Design review of a minibinder against an archaeal TIGR00725 family protein

The surface covered on this archaeal TIGR00725 family protein comprised an exposed strand edge, its flanking loops and a largely hydrophobic patch bordered by charged residues. A 71-residue minibinder paired its second strand with that edge and laid its first helix across the patch. All structures and binding outcomes here were computed, not measured.

Target sequence: MKLKIGVMGSHEEPINKTLIKKSQQIGKAIAENDCILVNGATTGLPDEAAYGAKKNNGFVLGISPAHDYKEHIKKYKLPIKNYDTIVYTGFGFNLRNIVNIRTSDGVIFLRGSMGTLNEFTIAYEDKKIIGILEHFGGVSEFIDEIIEICKKYTGAKIIYESDPEELVKKLVKEIKKRNSR

Starting binder sequence: GRKLPLQMRDPDGEVVVRFSIEIRNGATLEQARELLVDAARRSFGSPDDTDSIDFAEDEDELRALQARLAR

A model of the two together, with the target as the first chain:
Amino acid sequence: MKLKIGVMGSHEEPINKTLIKKSQQIGKAIAENDCILVNGATTGLPDEAAYGAKKNNGFVLGISPAHDYKEHIKKYKLPIKNYDTIVYTGFGFNLRNIVNIRTSDGVIFLRGSMGTLNEFTIAYEDKKIIGILEHFGGVSEFIDEIIEICKKYTGAKIIYESDPEELVKKLVKEIKKRNSR
Amino acid sequence: GRKLPLQMRDPDGEVVVRFSIEIRNGATLEQARELLVDAARRSFGSPDDTDSIDFAEDEDELRALQARLAR
Repeated sequence: MKLKIGVMGSHEEPINKTLIKKSQQIGKAIAENDCILVNGATTGLPDEAAYGAKKNNGFVLGISPAHDYKEHIKKYKLPIKNYDTIVYTGFGFNLRNIVNIRTSDGVIFLRGSMGTLNEFTIAYEDKKIIGILEHFGGVSEFIDEIIEICKKYTGAKIIYESDPEELVKKLVKEIKKRNSR
Repeated sequence: GRKLPLQMRDPDGEVVVRFSIEIRNGATLEQARELLVDAARRSFGSPDDTDSIDFAEDEDELRALQARLAR
């Protein structure tokens, strides 16, 4: 099975052209590295990454909080356009985050706020290989400070990079290195 | 798109999770099956692989499997 790269980030914030472009470049890089893009099937930057992957012949898996298609569309008002397949967990947003993280071989964080921080702590505790897009704003800018305050080492590997293509390349390299041990 | 249901049982036979996966945009049945099973195992599988996974092509088939296993 191809490697799965999770993409988490802002879904309720106003987004501008620069945020859209860099998010789509993350998706493009995932597709070009022959990886599956995984996200929470949410609007915002994760959906822009899904679009970038699809535009570049990538495969996209969504992990929905909803029980089924009807709840996904009507209750949660979540997108379907950029997804080759969608898993319906029925767990709501918070419990769904566990599935989203655990199905991923590595995860990338784009900006975000409390929900994104929730996803980061799950990934960090699960010792995932983590990519953070630098100089992109949001809670992702404060990850080092949060770790320093908590003083907890879990064995997670964190890669900081400001260029989308380099971030994905380094992340995939680390995942493959870990898998070869 | 087509929906594929799954359930996972613990070693005592109790259902602990139910997922489904929708096939869209050129995904194959086999790809969807692999992704759904993998998501369930990674999220809720026992470290020693003592859980069982029932996978079916629709809800009626899954229900029929559940009925057989309860006997």

Each mutation was made in the binder, on the best design so far. Ser20Tyr changed a second-strand residue that shared a backbone hydrogen bond with target Tyr88. The mutant's predicted grip on the target was looser than before. The tyrosine kept the bond and rested against Tyr88, but binder Phe19 lost target Val99 and binder Arg24 lost target Ile86, suggesting that the ring disturbed nearby packing.

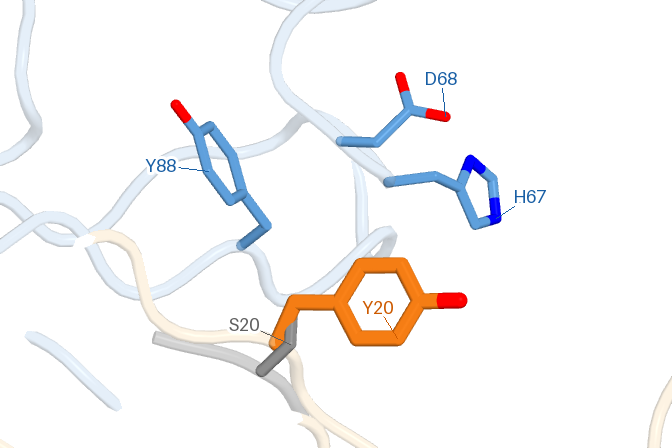
Ser20Tyr, with the old side chain gray, the new one orange, and target His67, Asp68 and Tyr88 blue. Here and below, any dashes link polar atoms that lie close in one sampled model; only those that persist from model to model count as bonds in the text.

Ala32Leu enlarged a first-helix residue that only grazed target Thr85. It sharply lowered predicted affinity. No reliable bound arrangement emerged, perhaps because there was no room for leucine.

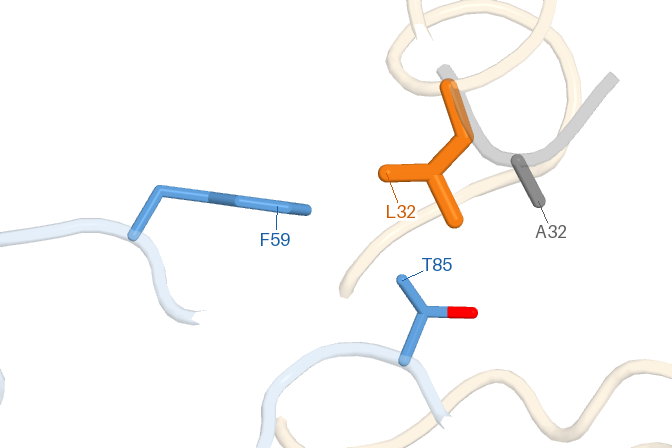
Ala32Leu beside target Phe59 and Thr85.

Glu22Asp shortened a residue that paired with the backbone of target Ile86 and both hydrogen-bonded to and lay against target Tyr88. Next to the starting design, the mutant was predicted to bind about equally well, and it was not kept. Aspartate preserved those interactions and added a backbone hydrogen bond to target Thr85, possibly offset by contacts lost at binder Arg24.

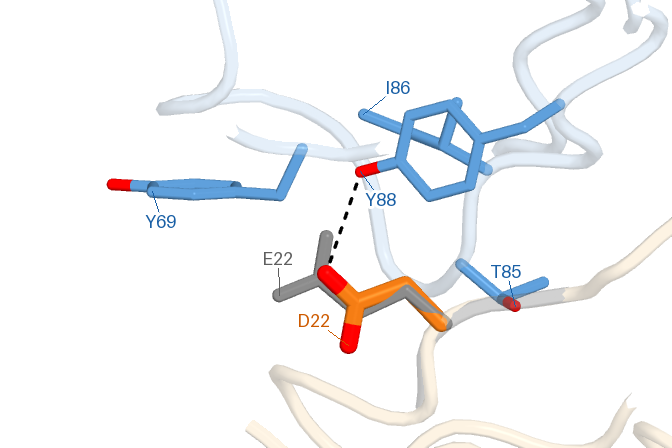
Glu22Asp with target Tyr69, Thr85, Ile86 and Tyr88.

Asn25Trp replaced a loop residue that hydrogen-bonded to the target backbone at Lys81 and Tyr83 and touched Asp84. The mutant roughly matched the starting design in predicted binding and was set aside. Tryptophan only brushed Asp84, but binder Arg24 gained a bond to the Tyr83 backbone, which may have compensated.

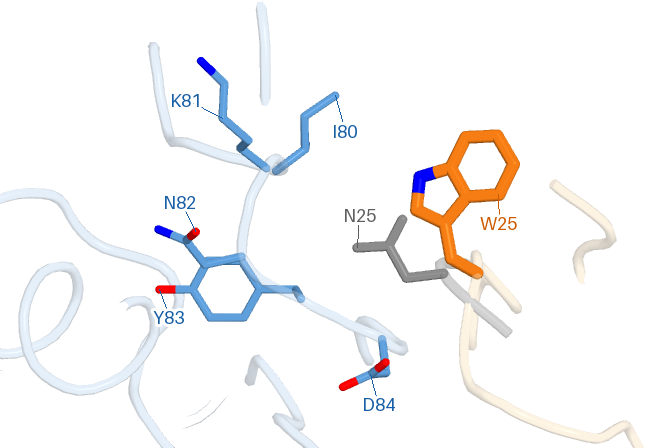
Asn25Trp beside the target loop from Ile80 to Asp84.

Leu36Ser removed a first-helix side chain that leaned on target Val87. It was a large improvement for predicted binding and was carried forward. Serine made only glancing contact with target Thr85 and Val87, while binder Lys3, Ser20 and Arg24 gained contacts with target Tyr69, Tyr88 and the Tyr83 backbone, respectively. Although other contacts were lost, the smaller residue may have let the binder settle more comfortably.

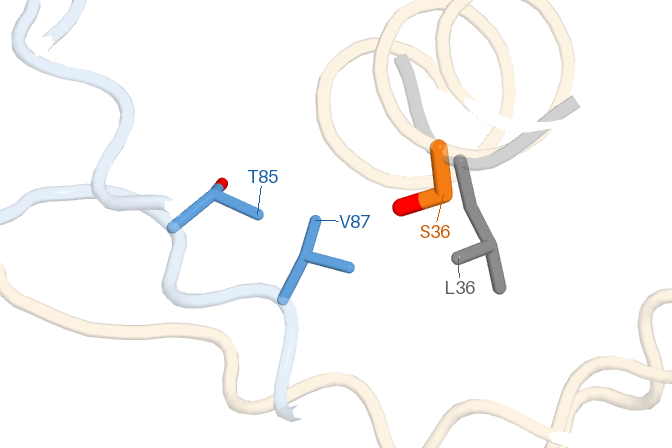
Leu36Ser with target Thr85 and Val87.

Glu22Gln neutralized the strand residue bonded to target Ile86 and Tyr88. It worsened predicted binding relative to the Leu36Ser design. Glutamine made the same contacts, but binder Arg24 lost target Ile86, and binder Leu35 lost target Lys4 and Leu61. Since aspartate had been tolerated, negative charge may have mattered here.

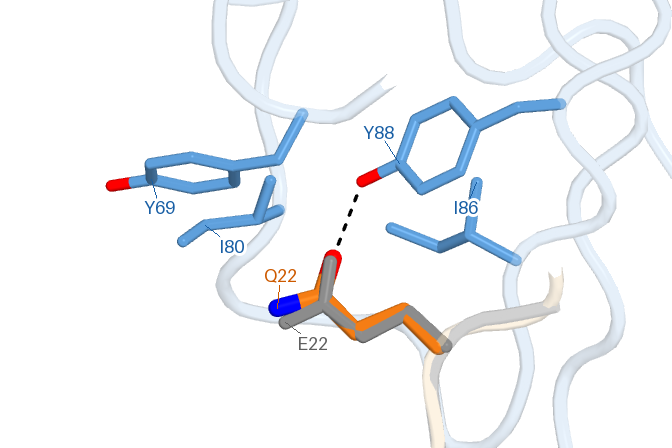
Glu22Gln with target Tyr69, Ile80, Ile86 and Tyr88.

Glu34Ile altered a first-helix residue lying against target Met1. The mutant's modelled hold on the target was weaker than before. Isoleucine still touched Met1, while binder Leu35 lost target Lys4. Removing an acid near that lysine, or putting a beta-branched residue in a helix, might have been the cost.

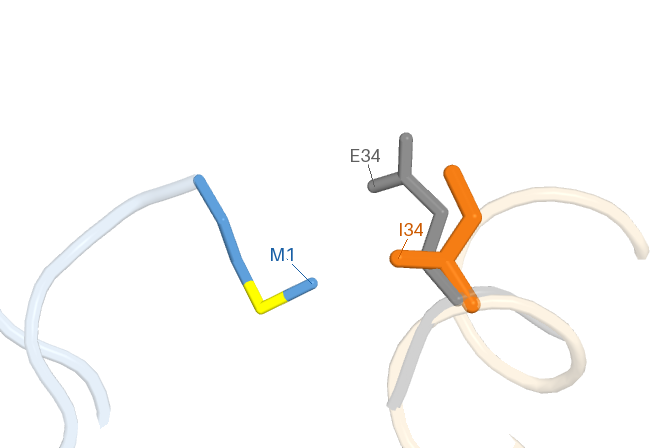
Glu34Ile beside target Met1.

Gln31Phe changed a first-helix residue that rested on target Phe59. It greatly reduced predicted affinity. The ring reached target Ile36 as well as Phe59, but binder Leu35 lost target Lys4 and Leu61, so it may have crowded its neighbor out of position.

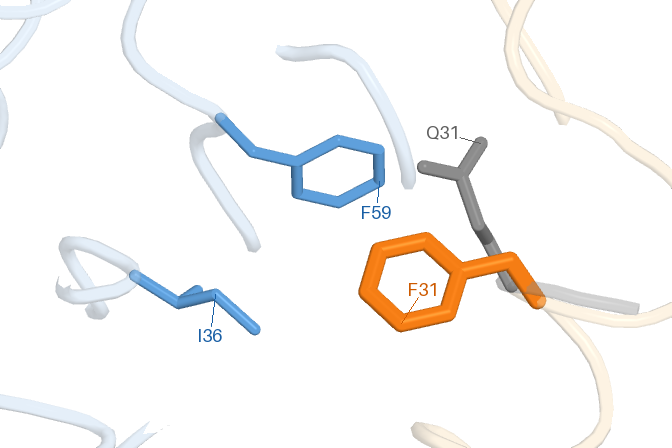
Gln31Phe with target Ile36 and Phe59.

Ile21Trp enlarged a second-strand residue in contact with target Val87. Next to the best design so far, the mutant was predicted to bind far worse. It could not be placed confidently on the target, plausibly because the indole was too bulky for the junction between the strands.

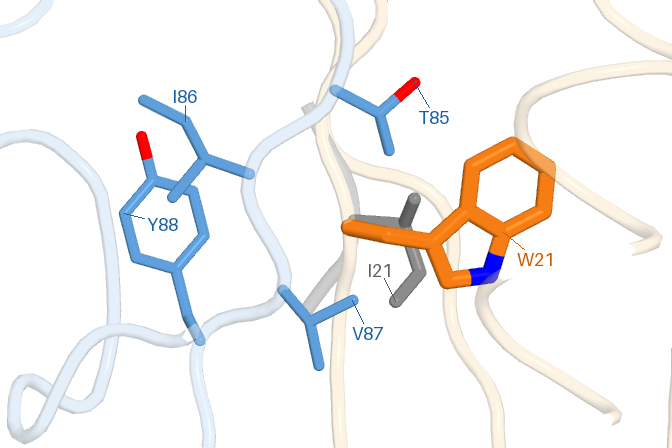
Ile21Trp beside target Thr85, Ile86, Val87 and Tyr88.

Ile21Glu put an acid in place of the same isoleucine against target Val87. In predicted binding, this mutant fell far short of the best design so far. It too lacked a dependable pose, probably because burying a charge is costly. Together, the two mutants suggested a need for a medium-sized hydrophobic residue.

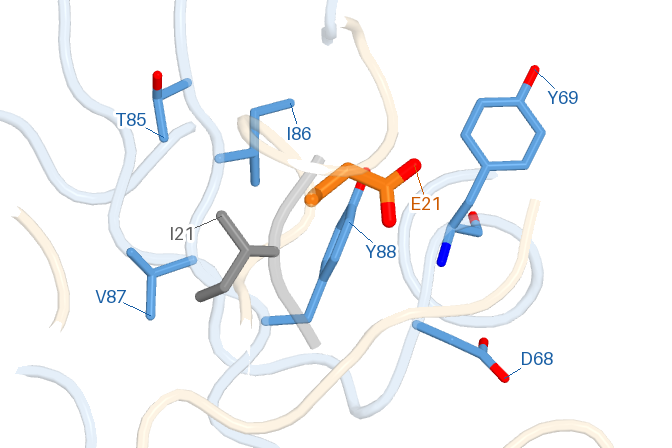
Ile21Glu laid onto the earlier design's pose, with target Asp68, Tyr69 and Thr85 through Tyr88.

Asp38Asn neutralized a first-helix residue that touched target Met1 and formed a salt bridge with target Lys4. It made little difference to predicted binding and was not kept. Asparagine lost the Met1 contact but hydrogen-bonded to Lys4, apparently an adequate substitute for the salt bridge.

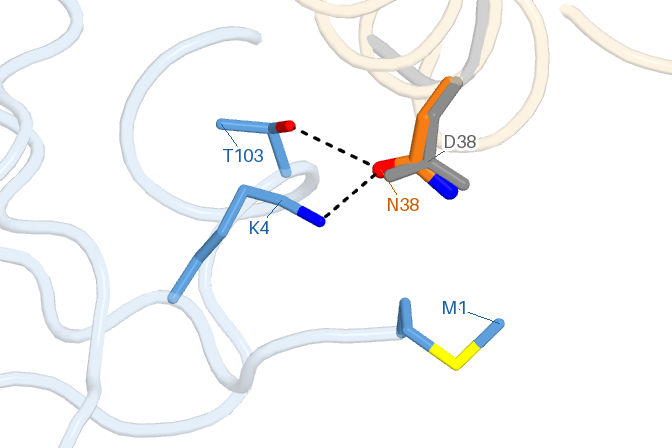
Asp38Asn with target Met1, Lys4 and Thr103.

Glu22Tyr placed a ring where glutamate had bonded to target Ile86 and Tyr88. It severely worsened predicted binding. No trustworthy complex resulted, and added bulk may have compounded the loss of charge seen with glutamine.

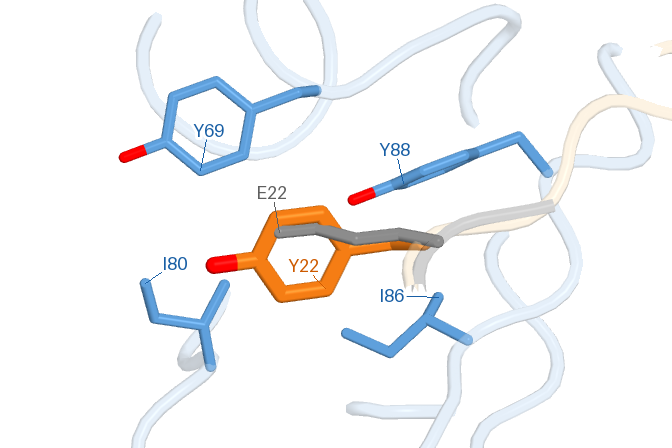
Glu22Tyr with target Tyr69, Ile80, Ile86 and Tyr88.

Arg24Trp replaced a loop residue that hydrogen-bonded to the target backbone at Ile80, Tyr83 and Asp84 and lay against those residues and Ile86. The mutant's predicted grip was far looser than before. Tryptophan kept the Asp84 backbone pairing and much of the packing, and reached target Tyr69, but the bonds to Ile80 and Tyr83 vanished. Binder Ile21 also lost target Val87. Aromatic packing seemingly could not replace arginine's hydrogen bonds.

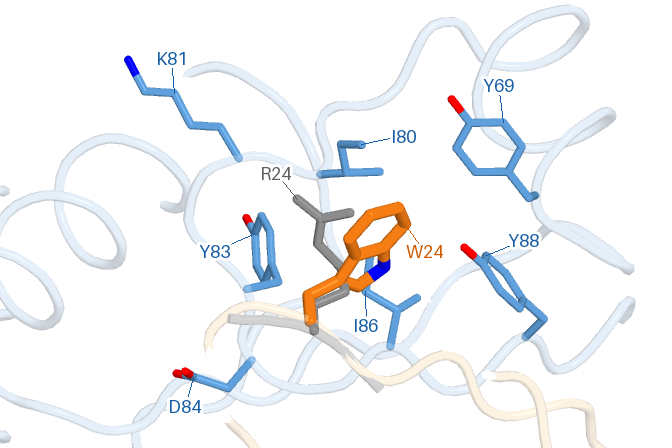
Arg24Trp with target Tyr69, Ile80, Lys81, Tyr83, Asp84, Ile86 and Tyr88.

Ser52Thr added a methyl group to a third-strand residue with no lasting target contact. It raised predicted affinity and was carried forward alongside Leu36Ser. Threonine made no lasting contact either, so the interface did not explain the gain. Its preference for strands may have steadied the binder's fold.

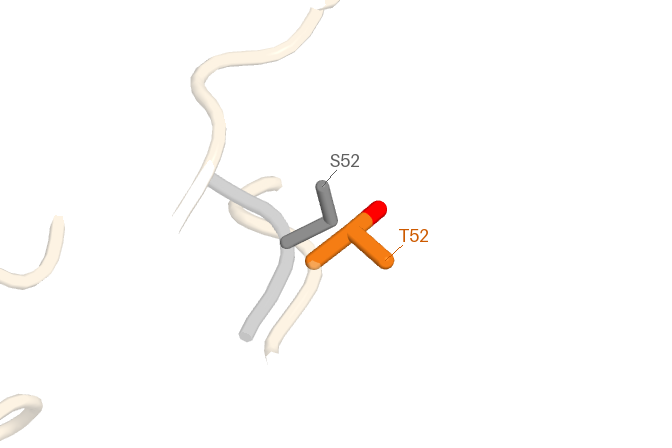
Ser52Thr, with no target residue near enough to draw.

Glu57Arg reversed the charge of a loop residue lying away from the target. Next to the Leu36Ser/Ser52Thr design, the mutant was predicted to bind about equally well, and it was not adopted. Arginine also stayed clear of the target, which probably explained the tolerance.

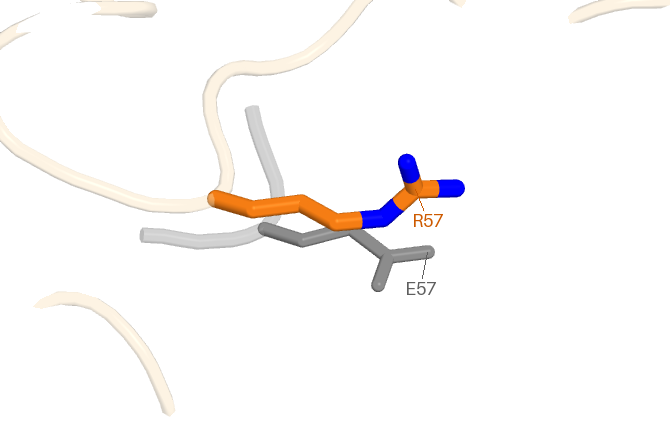
Glu57Arg, with no target residue near enough to draw.

Phe19Leu trimmed a second-strand residue nestled against target Val87, Thr89 and Phe91. The mutant underperformed the best design so far in predicted binding. Leucine retained Val87 and Thr89 but lost Phe91. That aromatic contact was likely worth more than those gained by binder Glu34 with target Met1 and binder Ala39 with target Thr103.

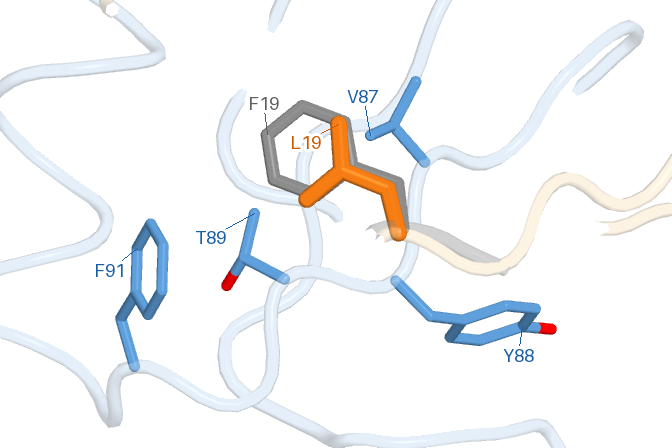
Phe19Leu with target Val87, Tyr88, Thr89 and Phe91.

Ala64Glu added a charge in the second helix, where alanine had no persistent target contact. It was a neutral change for predicted binding and was not kept. Glutamate likewise found no target partner, presumably being too distant to matter.

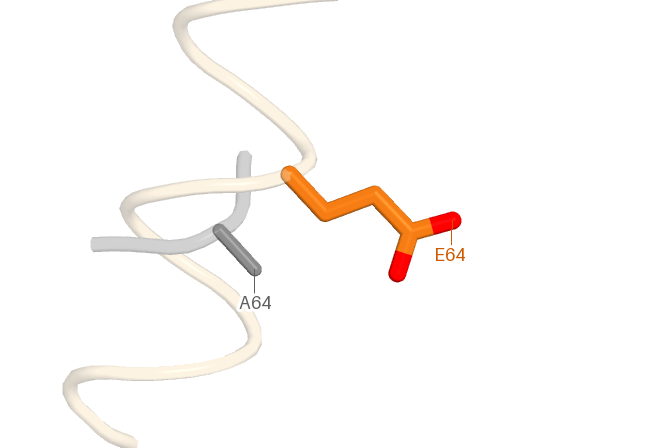
Ala64Glu, with the old binder laid onto the new pose and no target residue near enough to draw.

The best design overall was Leu36Ser/Ser52Thr, which had a confidently modelled interface and was predicted to bind far better than the starting design.

Final binder sequence: GRKLPLQMRDPDGEVVVRFSIEIRNGATLEQARELSVDAARRSFGSPDDTDTIDFAEDEDELRALQARLAR

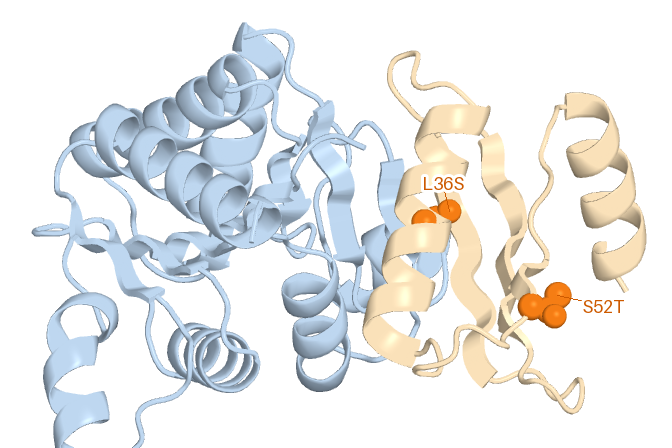
The final complex, with the target pale blue, the binder pale orange and the Leu36Ser/Ser52Thr side chains as orange spheres.

The predictions favored a binder whose backbone at positions 20, 22 and 24 paired with target Tyr88, Ile86 and Asp84. Along that stretch, they preferred an aromatic residue at 19 to reach target Phe91, serine over tyrosine at 20, a medium-sized hydrophobic residue at 21, an acid at 22, and arginine at 24 to bond with the target loop's backbone. In the binder's first helix, they favored glutamine at 31, glutamate at 34, small residues at 32 and 36, and either aspartate or asparagine at 38 facing target Lys4. Binder Leu35 covered the patch around target Phe59, binder Arg42 formed a salt bridge with target Asp105, and binder Phe44 met target Phe91 and Val99, though none was tested by mutation. Away from the interface, threonine was preferred at binder position 52. The predictions argued against extra bulk at binder positions 20, 21, 22, 31 and 32, a negative charge at 21, and trading the hydrogen bonds of Arg24 for hydrophobic surface.